Shaping a minibinder against a bacterial ferritin-like protein

The starting design is a 64-residue minibinder whose two helices lie against a largely helical target, a bacterial ferritin-like domain-containing protein.

Target: MSPPNKEQSIMGKTKGPERAQEMVDVLKRWQSLERQAMSDTAEIIEETKSPLVTIIMEIIRHDSLMHHRVQQFLIDTLTTTNVAVSRDDVATIWEKIEAHDKVEKQTIEMAKELREKAWSPIHKQLLDYLFTDESKHDSLLVQLDEVKKGMSQASGG

Starting design: DLSIAELFSMLSSEMQGMKKFLVRQLLEMAEDAYEDYEKTGDEDFYDNYLFYIFLAKFFKEFIQ

The binder's first helix runs along target M23, V26, W30 and L33, with salt bridges to target R19 and R29. Its second helix covers target V70, F73, L140 and V147, with salt bridges to target R87 and E146.

All structures and binding outcomes here are computed, and none has experimental backing. Each variant is made from the best design so far and compared with it. Substitutions are always in the binder.

Problem: Do Y46A, F58L and I63F increase predicted binding, decrease it or leave it unchanged?

Solution: It is about unchanged. Binder L58 only grazes target V70 and L140, while F63 adds target V70 and Q71 to its contacts. Loss and gain may cancel, and the starting design stays.

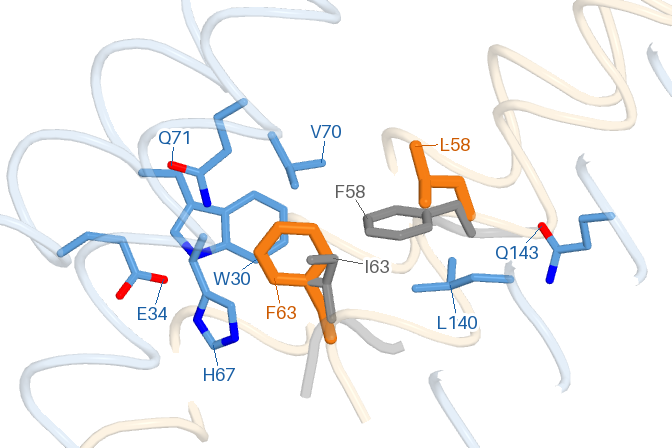
I63F and F58L near target W30, V70 and L140, with old side chains gray, new ones orange and target residues blue. Each close-up shows one of several predicted models, with close polar atoms joined by dashes; the text goes by what most predictions agree on, which may be fewer bonds.

Problem: Is the K19W, D36T, E43F variant predicted to bind less well?

Solution: Yes, far less well, with no reliable pose. Binder K19 normally rests on target W30, where a rigid tryptophan might not fit, but there are no new contacts to check.

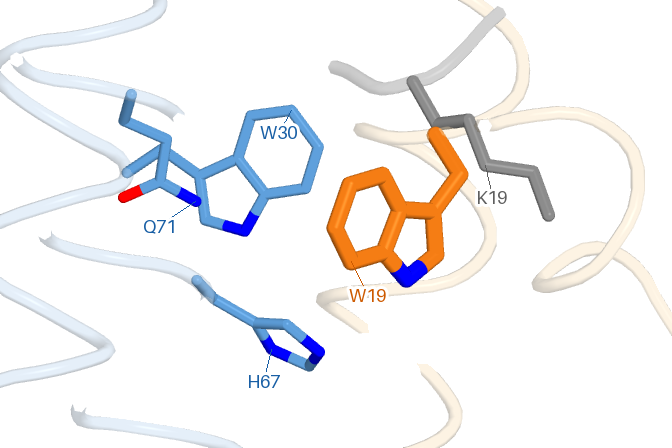
K19W with target W30, H67 and Q71.

Problem: Do F8P, L22Y and D42N do anything to predicted binding?

Solution: Yes, they weaken it greatly, and the placement becomes uncertain. Tyrosine may crowd the site that binder L22 fills among target M23, V26, L27 and W30. Proline could also disrupt the first helix.

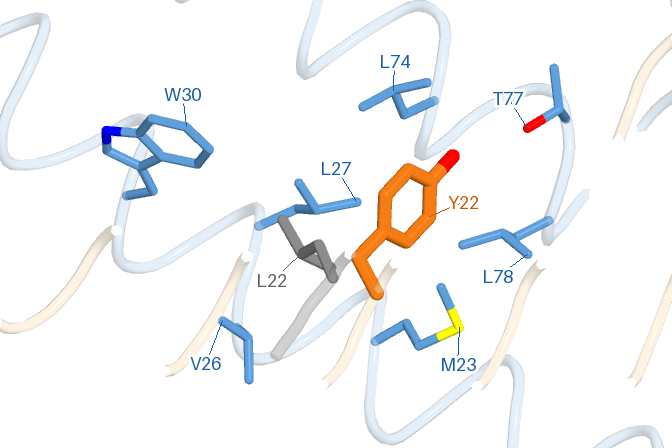
L22Y with target M23, V26, L27 and W30.

Problem: How would you classify the predicted effect of F21Q, L26I and D36Q on binding?

Solution: Decreased. Binder F21 covers target E22, M23 and V26, whereas glutamine just brushes V26. Binder I26 loosens against target M23 and L74. The lost packing probably outweighs a new contact between binder Q36 and target P4.

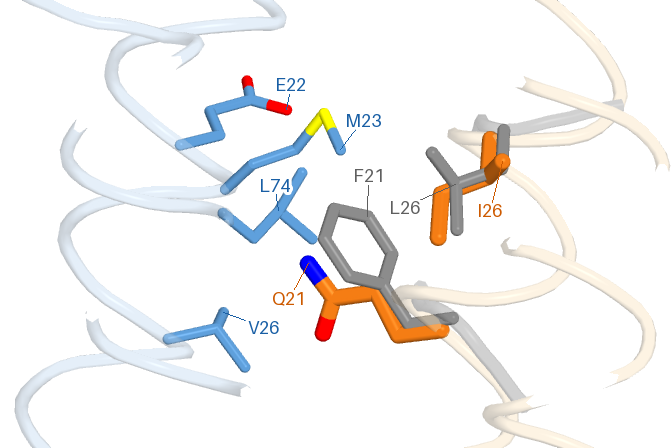
F21Q and L26I with target E22, M23, V26 and L74.

Problem: Does the L2P, D32E, K57R variant bind less well in the model?

Solution: No, it binds better, and all three substitutions carry forward. Binder E32 keeps the salt bridge to target R19, and R57 keeps the one to target E146 while also lying against target Q143. Longer side chains of the same charge may reach more comfortably. Binder P2 has no lasting target contact.

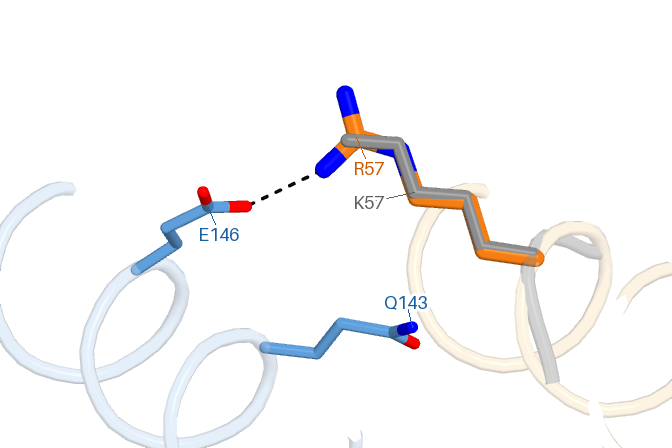
K57R with target Q143 and E146.

Problem: Is predicted binding affected at all by F21E, D47L and F51L?

Solution: Yes, it is much weaker. Binder E21 abandons the patch around target V26, uncharged L47 cannot keep the salt bridge to target R87, and the smaller L51 loses target V85. Any of these could contribute.

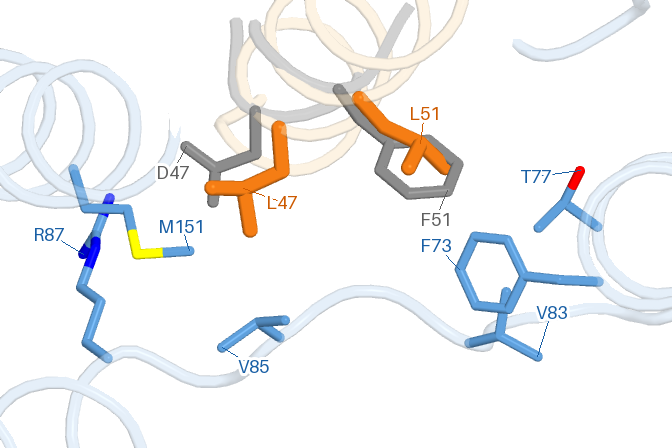
F51L and D47L with target F73, T77, V85, R87 and M151.

Problem: With M18A, F62Y and I63M, is predicted binding increased, decreased or unchanged?

Solution: Increased, and this becomes the best design so far. Binder Y62 keeps a ring on target L140 and adds hydrogen bonds to target S139 and Q143. Flexible M63 spreads from target H67 onto W30, V70 and Q71. These gains apparently outweigh the packing given up by binder A18, which retains only target W30.

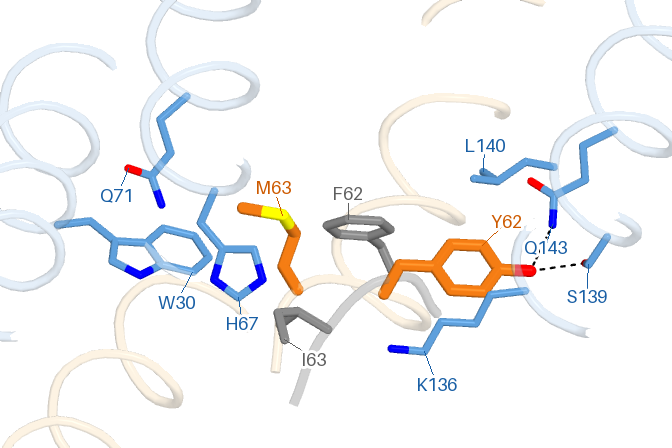
F62Y and I63M with target W30, H67, S139, L140 and Q143.

Problem: Is the F8M, L11Y, E61R variant expected to bind less well?

Solution: No, about as well, so it is not adopted. Binder Y11 stays on target L33, reaches Q36 and hydrogen-bonds to D40, but binder M8 lets go of target T41. Binder position 61 remains marginal with either charge.

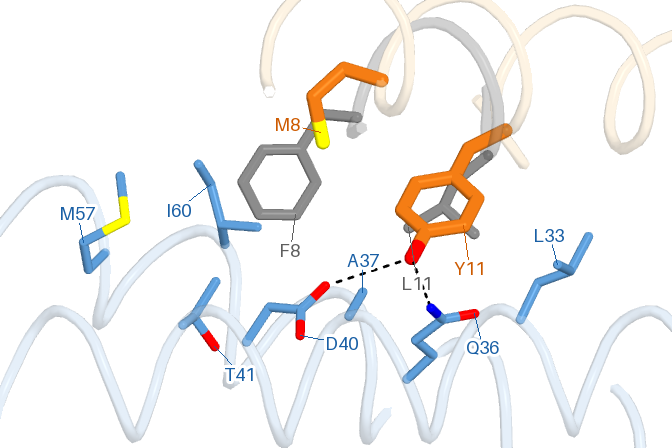
L11Y and F8M with target L33, Q36, D40 and T41.

Problem: Do I4Y, L26W and E28D make any difference to predicted binding?

Solution: Yes, they weaken it sharply. Binder W26 still meets target M23 and L74, but binder F59 loses target L27, and M63 loses target V70 and Q71. The bulky ring may shift the second helix. The shorter binder D28 also loses a faint contact with target R19.

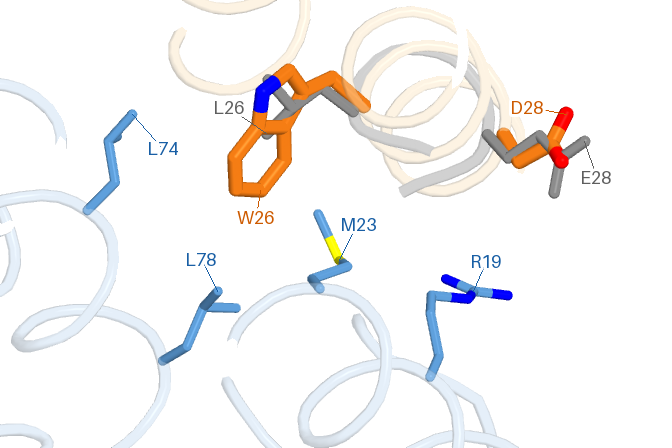
L26W and E28D with target R19, M23 and L74.

Problem: Which way, if any, do M15F, A18I and K19V move predicted binding?

Solution: Down. Binder M15 spans target W30, L33 and E34, while the stiffer phenylalanine holds only W30. Binder I18 gains target V26 and V19 stays on target W30, apparently without making up the difference.

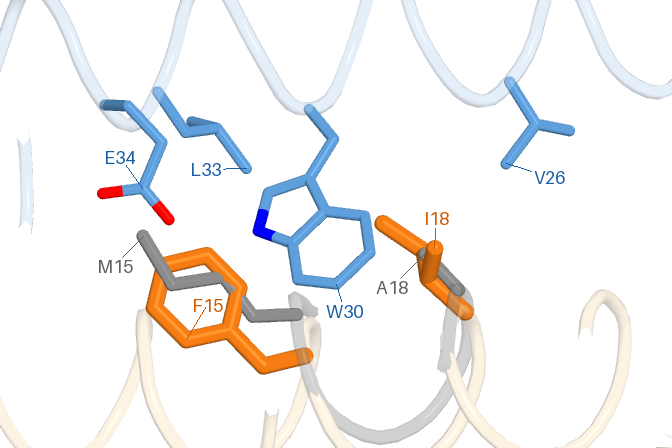
M15F and A18I with target V26, W30, L33 and E34.

Problem: Does the model have the L11M, M15K, M29F variant binding less well?

Solution: Yes, less well, although binder K15 forms a salt bridge with target E34. Binder M11 trades target L33 for A37, and F29 keeps target R19 and M23. The contacts leave the cause unclear, though a charge may sit poorly against target W30 and L33.

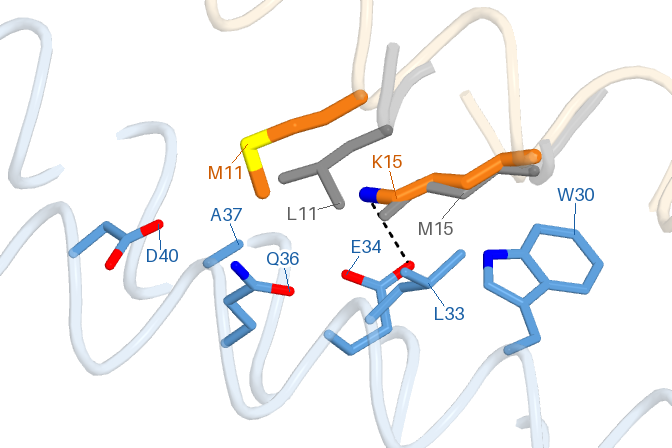
M15K and L11M with target W30, L33, E34 and A37.

Problem: Do L7V, L11K and M63A change predicted binding at all?

Solution: Yes, they weaken it. Binder A63 is too short for target H67, V70 and Q71. Binder K11 swaps packing on target L33 for a salt bridge to D40, which seems not to cover the losses.

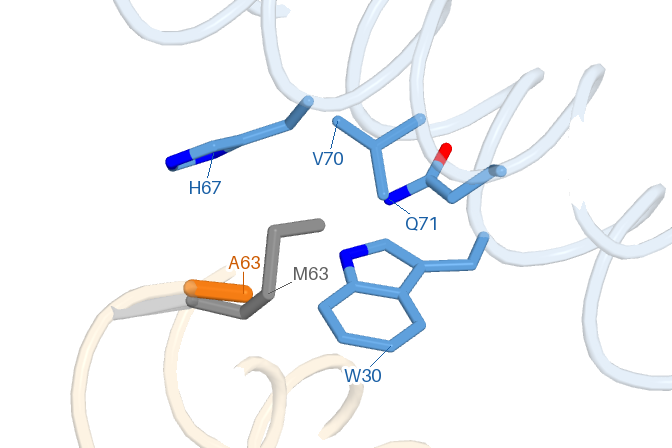
M63A with target W30, H67, V70 and Q71.

Problem: Do L7N, Y46H and F54L raise predicted binding, lower it or leave it alone?

Solution: They lower it. Binder L54 keeps target Q143 but loses V147, and H46 only skims target G150 and A154, where tyrosine packs. Since Y46A is tolerated in an earlier variant, position 54 is the likelier cause.

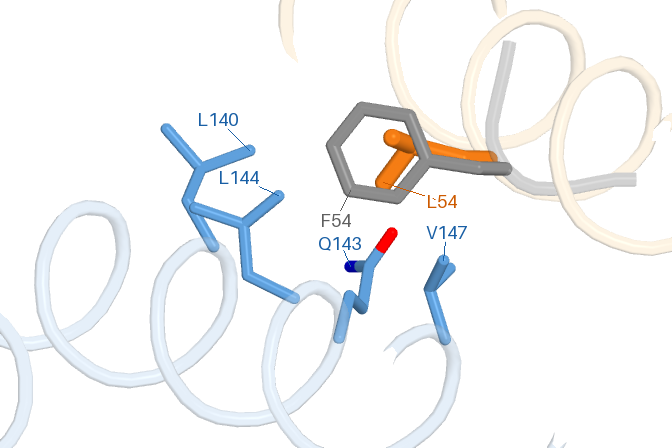
F54L with target L140, Q143, L144 and V147.

Problem: Should we expect the Y46R, F51Y, R57Y variant to bind less well?

Solution: Yes, less well. Binder Y51 gains a hydrogen bond to target T77 but loses V85, and R46 makes only glancing contact. Neutral Y57 gives up the salt bridge to target E146, another plausible cost.

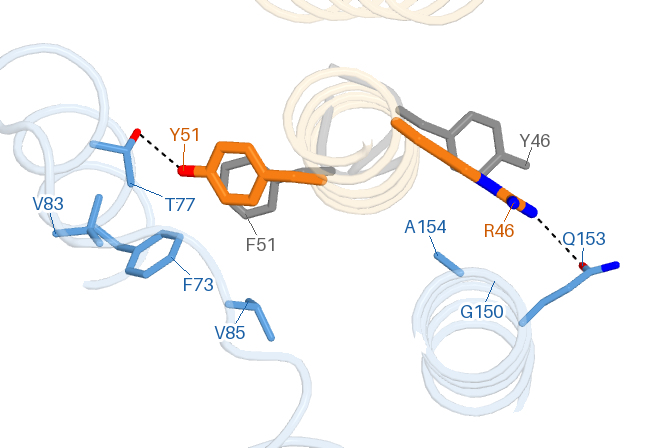
F51Y and Y46R with target F73, T77, V85, G150 and A154.

Problem: Do F21I, L22F and F59Y have any effect on modelled binding?

Solution: Yes, they weaken it drastically, leaving no dependable pose. All three alter central packing. Binder F59 normally sits among target L27, W30, V70 and L74, where a hydroxyl might lack a partner, and a ring at binder position 22 may again be too large.

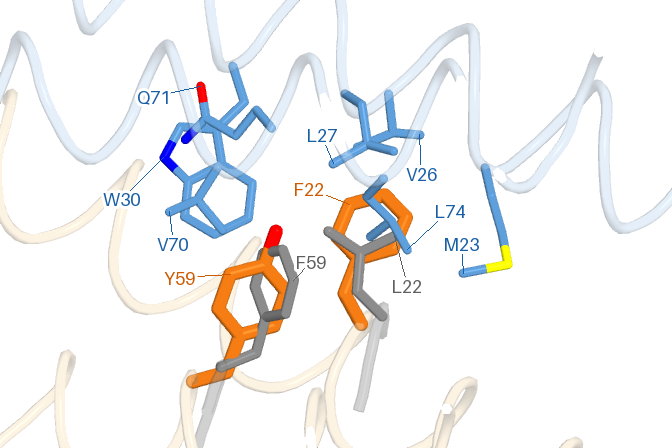
L22F and F59Y with target M23, L27, W30, V70 and L74.

Problem: Is predicted binding higher, lower or the same with F21E, F54P and Q64R?

Solution: Far lower, and the model cannot settle on a placement. The binder loses the rings that cover target V26 and V147, and proline probably distorts its second helix.

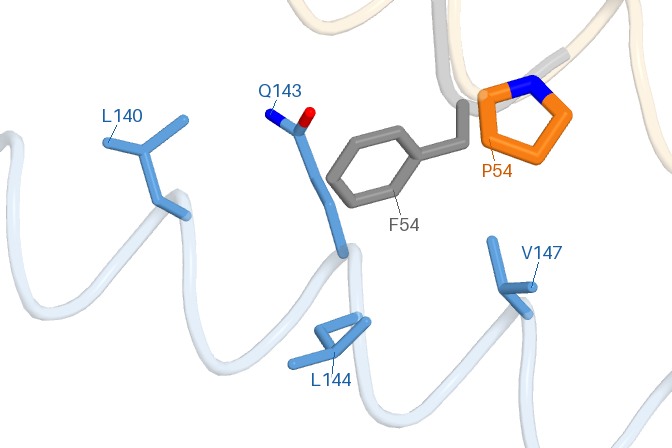
F54P with target L140, Q143, L144 and V147.

Problem: Is the F21H, L22Y, F54E variant a weaker binder in the prediction?

Solution: Yes, much weaker, with no trustworthy pose. More polar side chains replace three hydrophobic ones that face target M23, V26 and V147. Their individual effects cannot be separated.

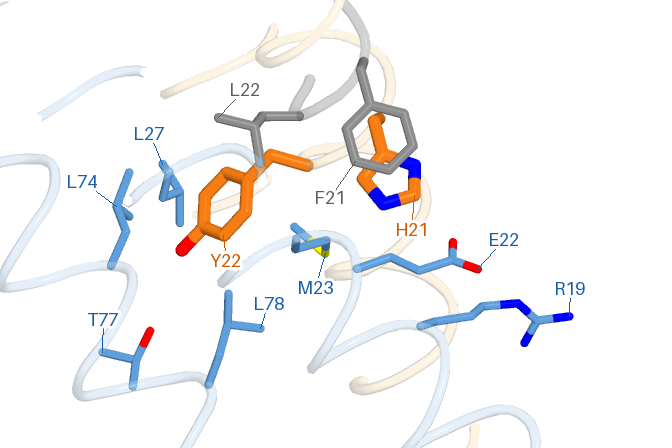
L22Y and F21H with target E22, M23, L27 and L74.

Problem: Do L11M, K19R and E61D do anything to predicted binding?

Solution: Yes, they strengthen it, and all three are kept. Binder M11 holds target L33 and adds Q36, R19 stays against target W30, and D61 has no stable contact. Binder E14 gains packing on target R29, while Y62 loses its hydrogen bond to target Q143. These small shifts explain the gain only partly, and L11M also appears in an earlier, weaker variant.

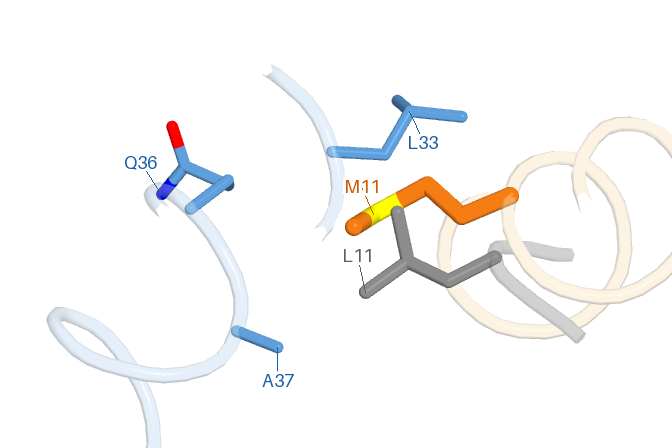
L11M with target L33, Q36 and A37.

That variant is the best overall, with a confidently modelled interface and far better predicted binding than the start. It carries L2P, L11M, M18A, K19R, D32E, K57R, E61D, F62Y and I63M.

Final design: DPSIAELFSMMSSEMQGARKFLVRQLLEMAEEAYEDYEKTGDEDFYDNYLFYIFLARFFKDYMQ

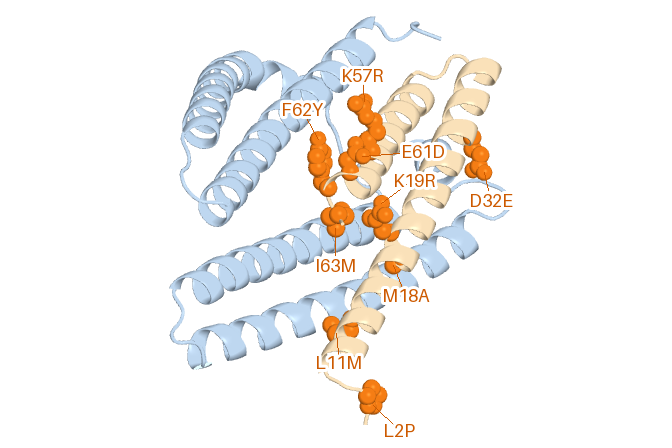
The final complex, with the target pale blue, the binder pale orange and side chains that differ from the start as orange spheres.

The predictions favor a well-fitted hydrophobic center, though substitutions always come in groups, so each position's role is inferred. On the binder's first helix, that means M15, F21, L22 and L26 over the target surface from M23 to L33. On the second, it means phenylalanines at 51, 54, 58 and 59 against target F73, V147, L140 and L74, respectively. Near the binder's end, the favored residues are Y62, whose hydroxyl reaches target S139, and a long nonpolar side chain at 63 for target W30, H67 and V70.

Around the edge, the predictions favor complementary charge: acidic binder residues at 14, 32 and 47 facing target R29, R19 and R87, and binder R57 facing target E146. They disfavor replacing binder F21 or F54, putting rings at 22 or 26, placing proline within a helix, and trading hydrophobic packing for a new salt bridge or hydrogen bond.